# Fitting a minibinder to a surface of loops and charges

How does a small helical protein hold on to a surface that is partly greasy and partly charged? Nonpolar side chains favor being covered, but charges and backbone groups give up their water at a cost, and a binder has to offer them partners in return.

The target here, an AraC-type arabinose-binding/dimerisation domain-containing protein from Nitrososphaerota, presents such a mixture across its loops and strands. All structures and outcomes below are computed by a structural model, so they are plausible predictions that no experiment has checked.

Target sequence: MKRYQKFIKKGVNESLSKVPFHRKAPIKRLSMLSKKLIPKSSTHIAVHFVNSKKKIPGYSVLHKHDHDEINLILSERGKITYEIQLEDEVYKVTSPSTVFIPKGVRHKARVISGKGIFVCIIDPSLPCIQ

Starting binder: SRILRKLKKALREVRRAKAAGKEFLRKKKLSEEDKEELKSSIKQLKNYEDYLEFVIKKLENGGKYNEKRIEEDFEIIEEELERLEKFMKKNS

Folding the sequences together gives this model.
């Protein structure tokens, strides 16, 4: 048996309705990394596959948590655009982009248009660089 | 204003639901899974309380907030309130 097989896992379909502060939306979501999948990891990674042919109503309420969050907004062909709210500020963010959300900052994201991928990364134990 | 009144009403409903949920957690015998679900709901209601207070304060200080975005947020909050109500009714 290969000794590293336990670190290689398939992503798991997990609806936005199961995410705190969110509701169901027509967005395919995979849980890609969590303590449930790989107990050794403190990092959480989820991926949204988005094709906004129709307007998607807002699916989250402004929220905050005690850990930094990184959002990657990506598209291989064309562009995908998100509305990113940080506290009382609203940003129109088009791929390719990264959004770093410091812990304690109220935030939410909403896809506006396009086709692409949204990656959410949460790691309360990310080491300080330097 | 009308939107400010709706926000304040929602805040009262969220506070009432949070209190009811905490009381339910203390008094009822629940499975560990149901306890965790109820604790998660209470935490969500705390966040909604904080959010509503933030928006109310912004509007009272003369700030602007997108009304359509507020209505979408109300829908999400109402869905959670209904979910909690059904949860408590089922387990009473």
């Amino acid at each position: 048996m290969k000794r590293y097989q336990k670190f290689i896992k398939k992503g798991v379909n997990e609806s936005l309705s199961k995410v705190p502060f969110h509701r169901k939306a027509p967005i395919k979501r995979l849980s890609m990394l969590s303590k449930k999948l790989i107990p050794k990891s403190s990092t959480h990674i989820a991926v949204h596959f988005v094709n906004s042919k129709k307007k998607i109503p807002g699916y989250s309420v402004l929220h905050k948590h005690d850990h930094d969050e990184i959002n990657l907004i990506l598209s291989e062909r064309g562009k995908i655009t998100y509305e990113i709210q940080l506290e009382d500020e609203v940003y129109k963010v088009t791929s390719p982009s990264t959004v770093f959300i410091p812990k304690g900052v109220r935030h939410k994201a909403r896809v506006i248009s396009g086709k692409g991928i949204f990656v959410c990364i949460i790691d309360p134990s990310l080491p300080c660089i330097q | 204003s009308r939107i400010l009144r709706k926000l304040k009403k929602a805040l009262r409903e969220v506070r009432r639901a949070k209190a009811a949920g905490k009381e339910f957690l203390r008094k009822k015998k629940l499975s560990e899974e149901d306890k965790e679900e109820l604790k998660s709901s209470i935490k969500q209601l705390k966040n909604y309380e904080d959010y509503l207070e933030f928006v109310i304060k912004k509007l009272e200080n003369g700030g602007k907030y997108n009304e359509k975005r507020i209505e979408e947020d109300f829908e999400i909050i109402e869905e959670e309130l209904e979910r909690l109500e059904k949860f408590m009714k089922k387990n009473s």

Each step changes the parent sequence, meaning the best design so far, and is judged against it.

## 1. K43A

Problem: Binder K43, on helix 2, only grazes target F21. What happens when it is trimmed to alanine?

Solution: Predicted binding is about the same, and the parent sequence stays. A43 also just brushes F21, so the long side chain appears to contribute little in this design.

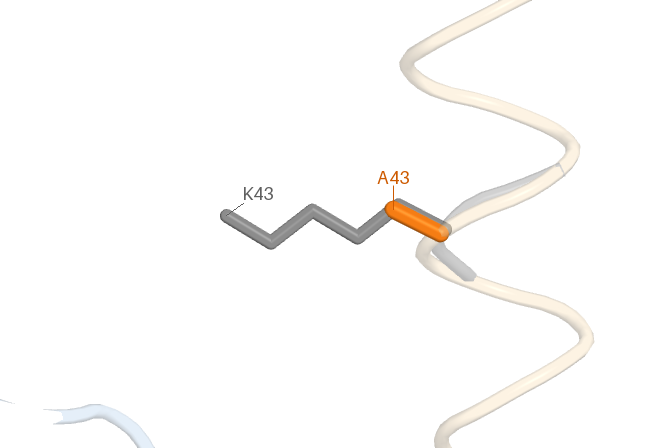
K43A, with the old side chain gray and the new one orange; target residues, blue in close-ups, are too distant to appear here. The close-ups each come from a single predicted structure, whose polar contacts are dashed; only those that persist from model to model count as bonds in the text.

## 2. R83Q

Problem: Binder R83, on helix 3, has no lasting contact with the target. Can neutral glutamine replace it?

Solution: The variant is expected to be a weaker binder and is dropped. It cannot be placed on the target with confidence, which the contacts of R83 do not explain.

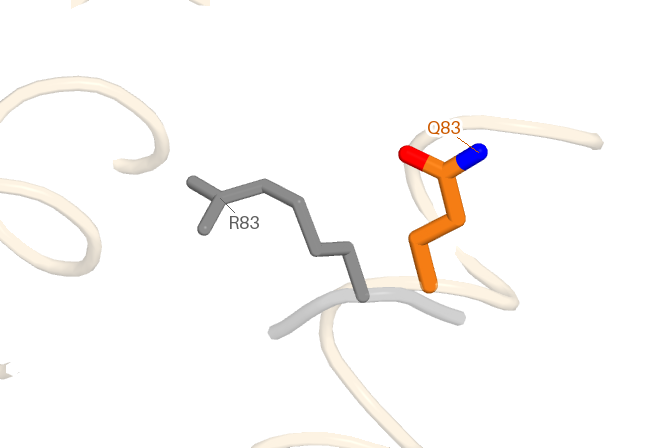
R83Q, with no target residue near enough to draw.

## 3. K68Q

Problem: Binder K68, on helix 3, lies near another positive charge, target K55. What does glutamine do here?

Solution: The complex is predicted to be about as stable as before, so K68 stays. Q68 finds no regular partner. Perhaps water already screens the repulsion between these flexible lysines.

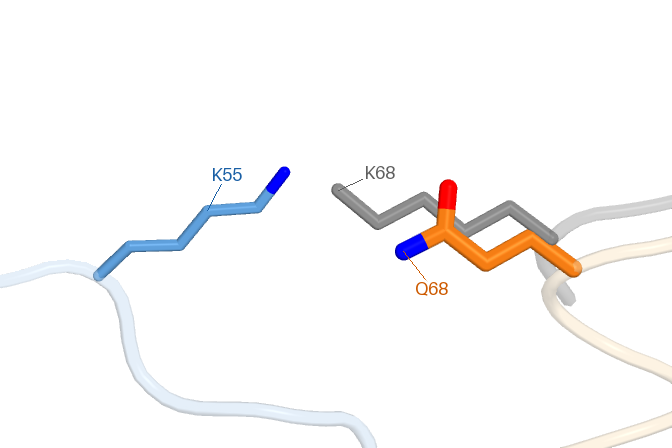
K68Q beside target K55.

## 4. N47Y and I76T

Problem: Binder N47, on helix 2, rests against target F21 and H63 and hydrogen-bonds to the L62 backbone. Binder I76, on helix 3, nestles among target R23, Y59, S60 and V61. How do tyrosine and threonine fare in their places?

Solution: The pair is predicted to destabilize the complex greatly and is discarded. No reliable bound arrangement emerges. Tyrosine may be too bulky, or threonine too small and polar, but this step cannot separate the two.

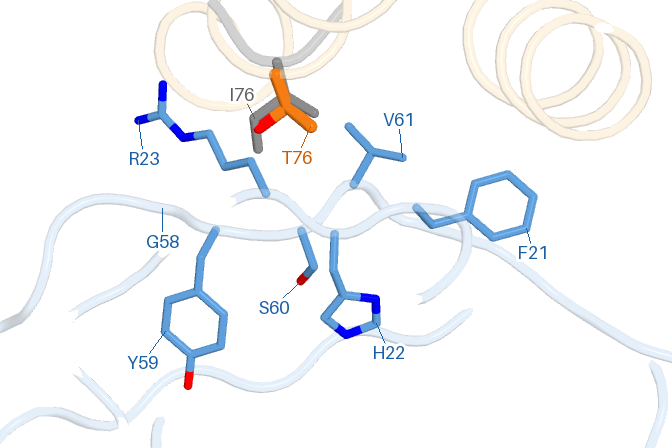
I76T among target F21, R23, Y59, S60 and V61.

## 5. S40M

Problem: Binder S40, on helix 2, makes no consistent target contact. What follows from a longer, nonpolar methionine?

Solution: S40M is predicted to stabilize the complex and joins the parent sequence. M40 reaches target P20, and elsewhere binder D50 gains a salt bridge to target R106. Methionine probably helps by covering a proline ring beyond serine's reach.

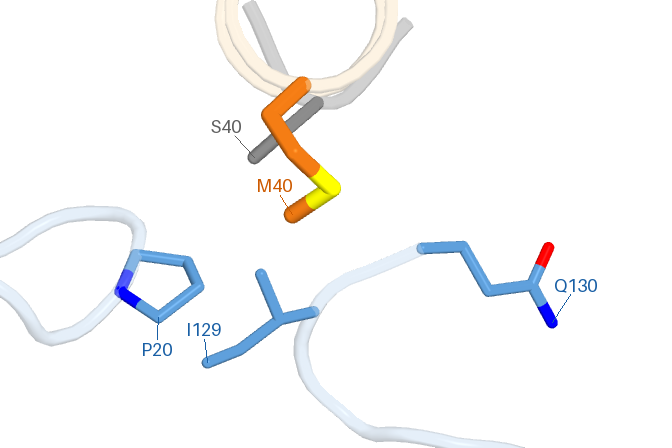
S40M with target P20, I129 and Q130.

## 6. K43A

Problem: In the new parent sequence, binder K43 leans on target Q130 and hydrogen-bonds to it. What does alanine do now?

Solution: This time the result is expected to be a weaker binder, and K43 is retained. A43 merely skims target F21, and the bridge from binder D50 to target R106 disappears. The likely difference from step 1 is that the lysine now has a partner to lose.

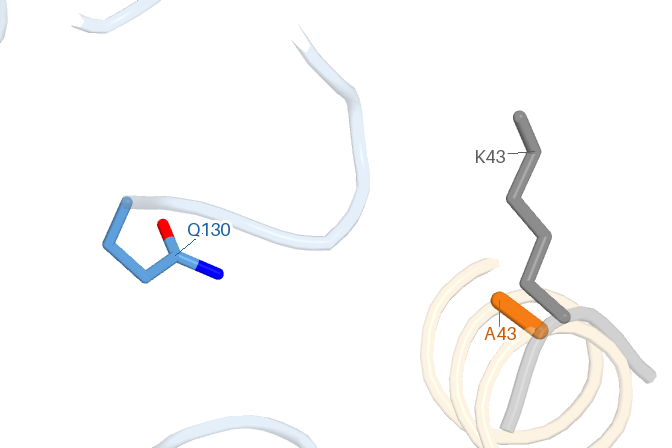
K43A beside target Q130.

## 7. Y48R

Problem: Binder Y48, on helix 2, lies against target F21 and V61. Does arginine suit that spot?

Solution: A less stable complex is predicted, so tyrosine stays. R48 touches the same residues and adds a hydrogen bond to the F21 backbone. However, binder Q44 loses its own bond to that backbone and its contact with target P20, while binder N47 loses its bond to target L62. The new interaction seems to come at its neighbors' expense.

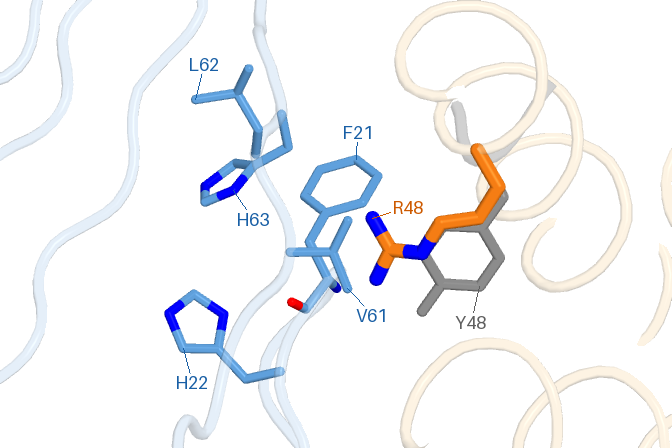
Y48R with target F21, H22, V61, L62 and H63.

## 8. Q44F

Problem: Binder Q44, on helix 2, touches target P20 and F21 and hydrogen-bonds to the F21 backbone. How does phenylalanine do beside these rings?

Solution: Q44F is expected to be a much weaker binder and is set aside. Its position on the target becomes uncertain. Phenylalanine cannot make the amide's hydrogen bond, and its rigid ring may crowd the loop.

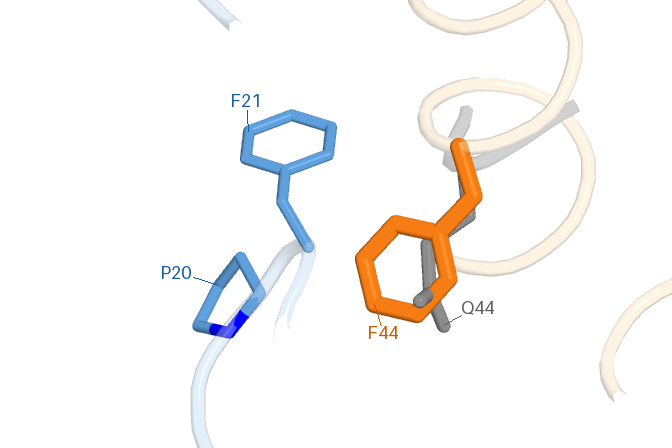
Q44F beside target P20 and F21.

## 9. K43A and E67R

Problem: Binder K43 still touches and hydrogen-bonds to target Q130, while binder E67, on helix 3, has no regular target partner. What if they become alanine and arginine?

Solution: Together the changes are predicted to destabilize the complex, and neither is kept. Neither new residue engages the target. Binder R69 and D73 gain contact with target V90 and V61 respectively, and R69 is no longer close to target R110, but binder F54 loses target E87. Losing Q130 may matter, as in step 6, though the share of E67R is unknown.

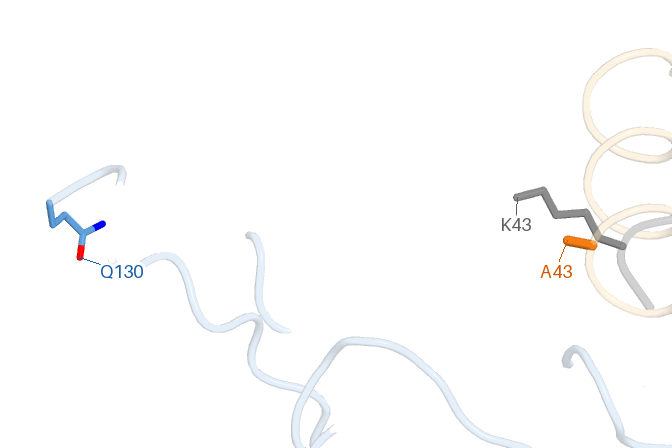
K43A shown with target Q130.

## 10. I76E

Problem: Binder I76 sits against target Y59, S60, V61 and the positive R23. Is there a place here for negative glutamate?

Solution: The change is predicted to destabilize the complex severely, so isoleucine remains. The model finds no dependable fit. Burying a carboxylate probably costs more than pairing with R23 could repay.

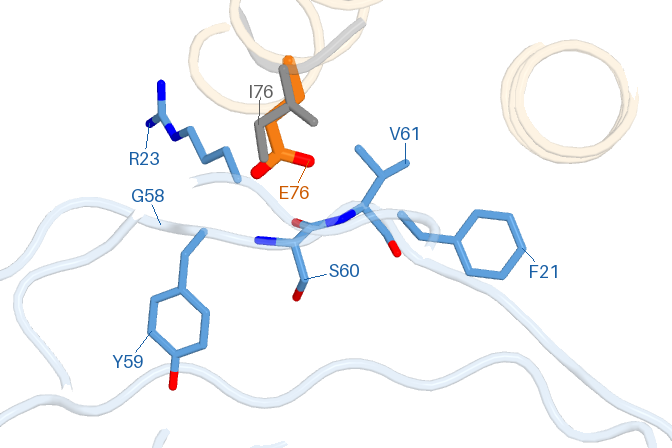
I76E laid onto the earlier design's pose, with target R23, Y59, S60 and V61.

## 11. Y51I and F54L

Problem: On helix 2, binder Y51 covers target V61 and L62, and binder F54 meets target L62, E87, D88 and R106. What happens when both rings become aliphatic side chains?

Solution: Expected binding hardly moves, and the parent sequence is unchanged. I51 contacts target L62 and R106, L54 keeps only R106, and binder K58 stops resting on target D88. Nonpolar bulk may matter more here than aromatic character.

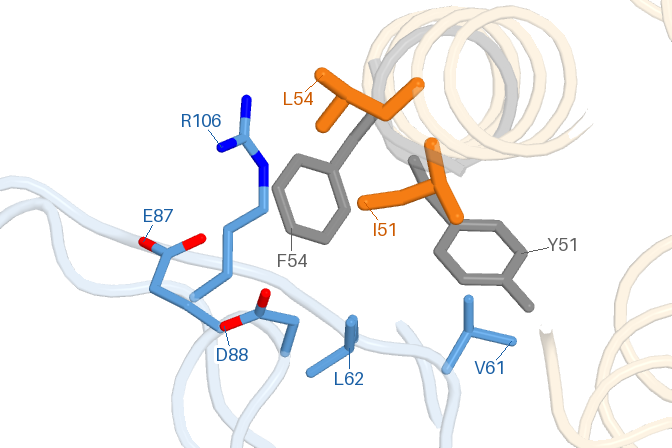
Y51I and F54L with target V61, L62, E87, D88 and R106.

## 12. E72R and I76V

Problem: Binder E72, on helix 3, forms a salt bridge with target R110, while binder I76 fits against target R23 and Y59 through V61. What comes of reversing the charge and shortening the isoleucine?

Solution: A far weaker binder is expected, and both changes are dropped. No trustworthy placement is found. Arginine may repel R110 and valine may leave a gap, but neither effect is isolated.

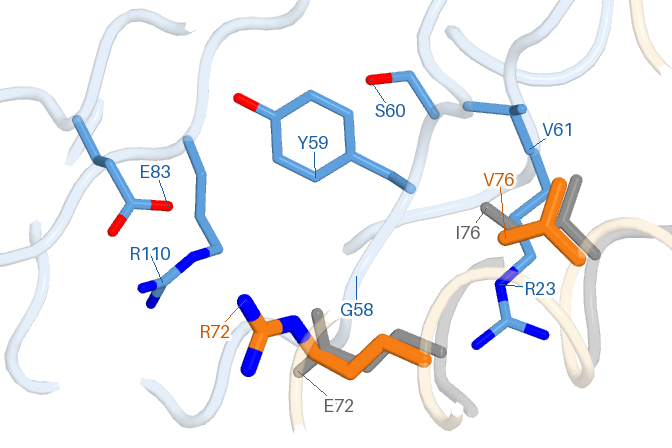
E72R and I76V with target R23, Y59, V61, E83 and R110.

## 13. Y65F

Problem: Y65, in a binder loop, hydrogen-bonds to target Q85. What does removing its hydroxyl do?

Solution: The variant is expected to be a stronger binder and becomes the parent sequence. F65 settles against target D88, while binder K58 gives up its packing there. The old hydrogen bond may have gained little over bonding to water, and without it the ring may sit more comfortably.

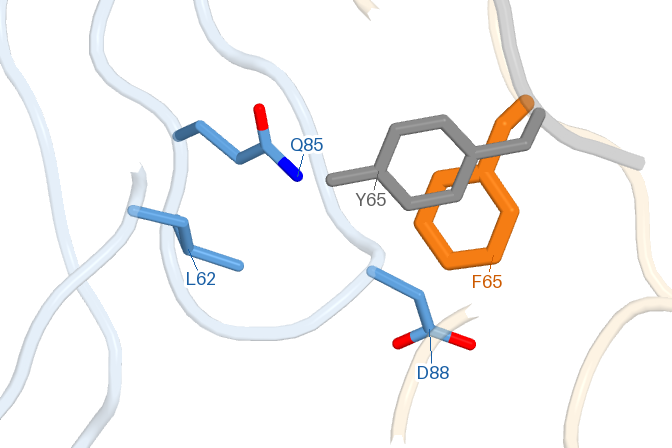
Y65F with target L62, Q85 and D88.

## 14. K43A and E80F

Problem: Binder K43 is back to grazing target F21, and binder E80, on helix 3, has no lasting target contact. How do alanine and phenylalanine fare together?

Solution: The pair is predicted to stabilize the complex, and both are carried forward. Neither new residue holds on to the target, and binder N47 loses its hydrogen bond to the target L62 backbone. The contacts do not explain the gain, and neither change can be credited alone.

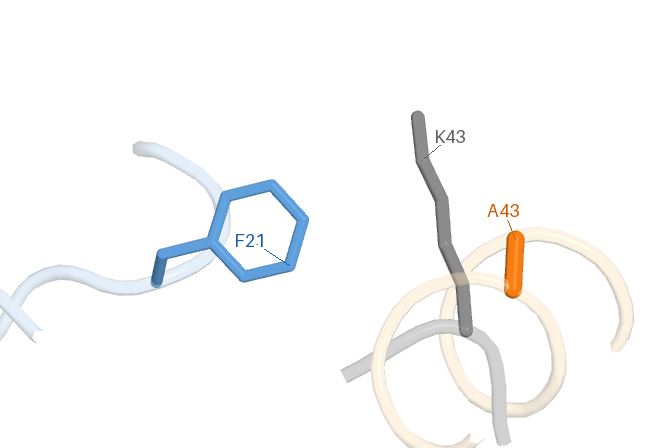
K43A beside target F21.

## 15. I76A

Problem: Binder I76 still lies among target R23, Y59, S60 and V61. Is alanine, nonpolar but small, enough?

Solution: I76A is expected to be a much weaker binder and is not adopted. The model cannot settle on a bound position. A lone methyl group probably leaves too much of this space unfilled.

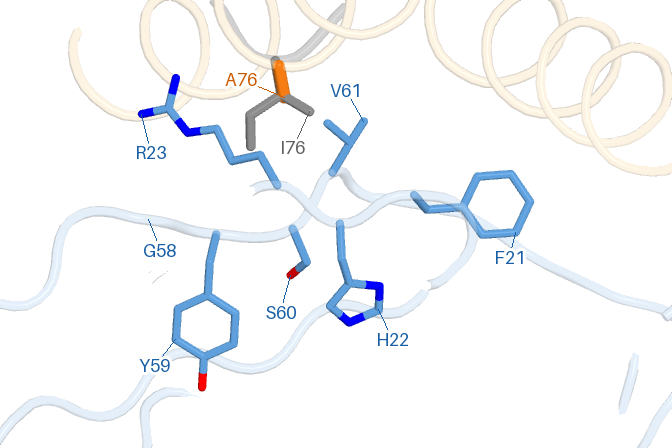
I76A among target F21, R23, Y59, S60 and V61.

## 16. D73F

Problem: Binder D73, on helix 3, touches target V61 and forms a salt bridge with target K108. How does phenylalanine suit these mixed surroundings?

Solution: The swap is predicted to destabilize the complex sharply, so aspartate stays. The bound geometry is unresolved. A plausible cause is that the ring crowds the site while depriving K108 of its countercharge.

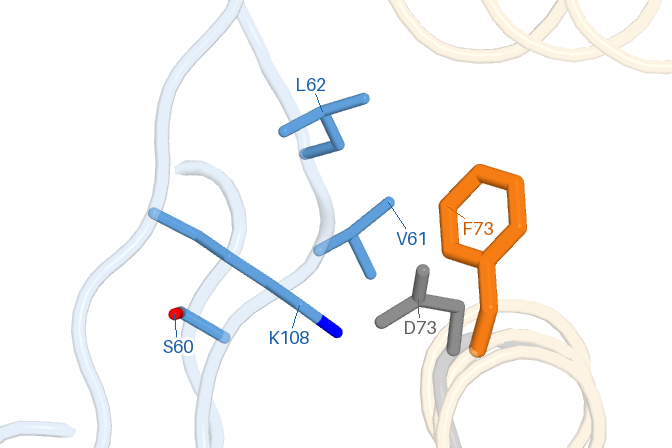
D73F laid onto the earlier design's pose, with target S60, V61, L62 and K108.

## 17. F74L

Problem: Binder F74, on helix 3, makes no sustained contact with the target. What does a smaller leucine do?

Solution: F74L is predicted to stabilize the complex and is kept. L74 has no regular target partner either, so contacts offer no explanation. Leucine might improve the binder's own helical packing.

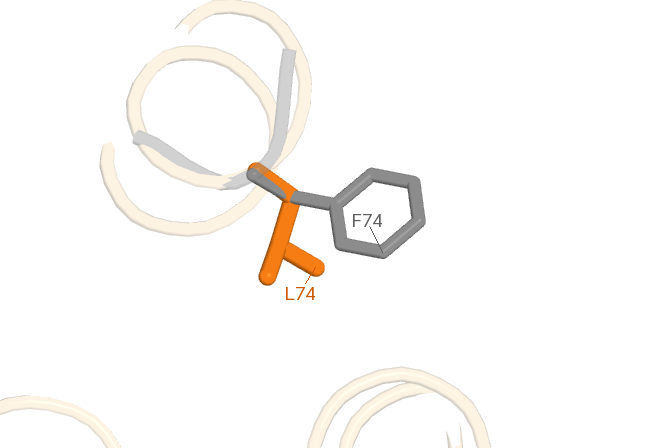
F74L, with no target residue near enough to draw.

## What this target wants

The best design overall carries S40M, K43A, Y65F, F74L and E80F. It is expected to be a much stronger binder than the start, and its interface is modelled with confidence.

Final binder: SRILRKLKKALREVRRAKAAGKEFLRKKKLSEEDKEELKMSIAQLKNYEDYLEFVIKKLENGGKFNEKRIEEDLEIIEEFLERLEKFMKKNS

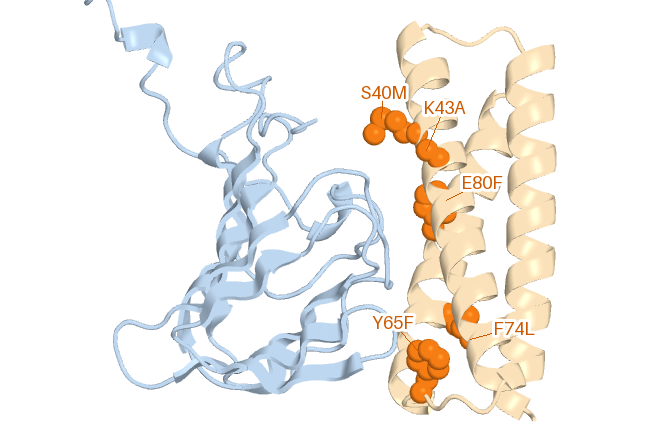
The final complex, with the target pale blue, the binder pale orange and side chains that differ from the start as orange spheres.

The predictions favor nonpolar cover for the target's loops. Binder Y48, Y51, F54 and I77 spread over target F21, V61 and L62, while binder I76 fits beside target R23 and Y59 through V61. Position 76 appears to need a full-sized hydrophobic side chain, whereas 51 and 54 together accept aliphatic replacements. Methionine at 40 and phenylalanine at 65 are also favored, although M40's contact with target P20 is not evident in the final interface.

Around that patch, the predictions favor matched polar groups. Binder amides Q44 and N47 bond to the target backbone at F21 and, in the final design, K64. Acidic binder residues meet the target's positive charges: D50 with K64 and R106, E72 with R110, D73 with K108, and E75 and E79 with R23. Binder K58 and R69 pair with target D88 and E83 respectively.

The predictions argue against a charged or tiny side chain at binder position 76, phenylalanine at 44 or 73, and arginine at 48. They also suggest care with residues that have no target partner, since changes at binder positions 74 and 83 shift expected binding in opposite directions.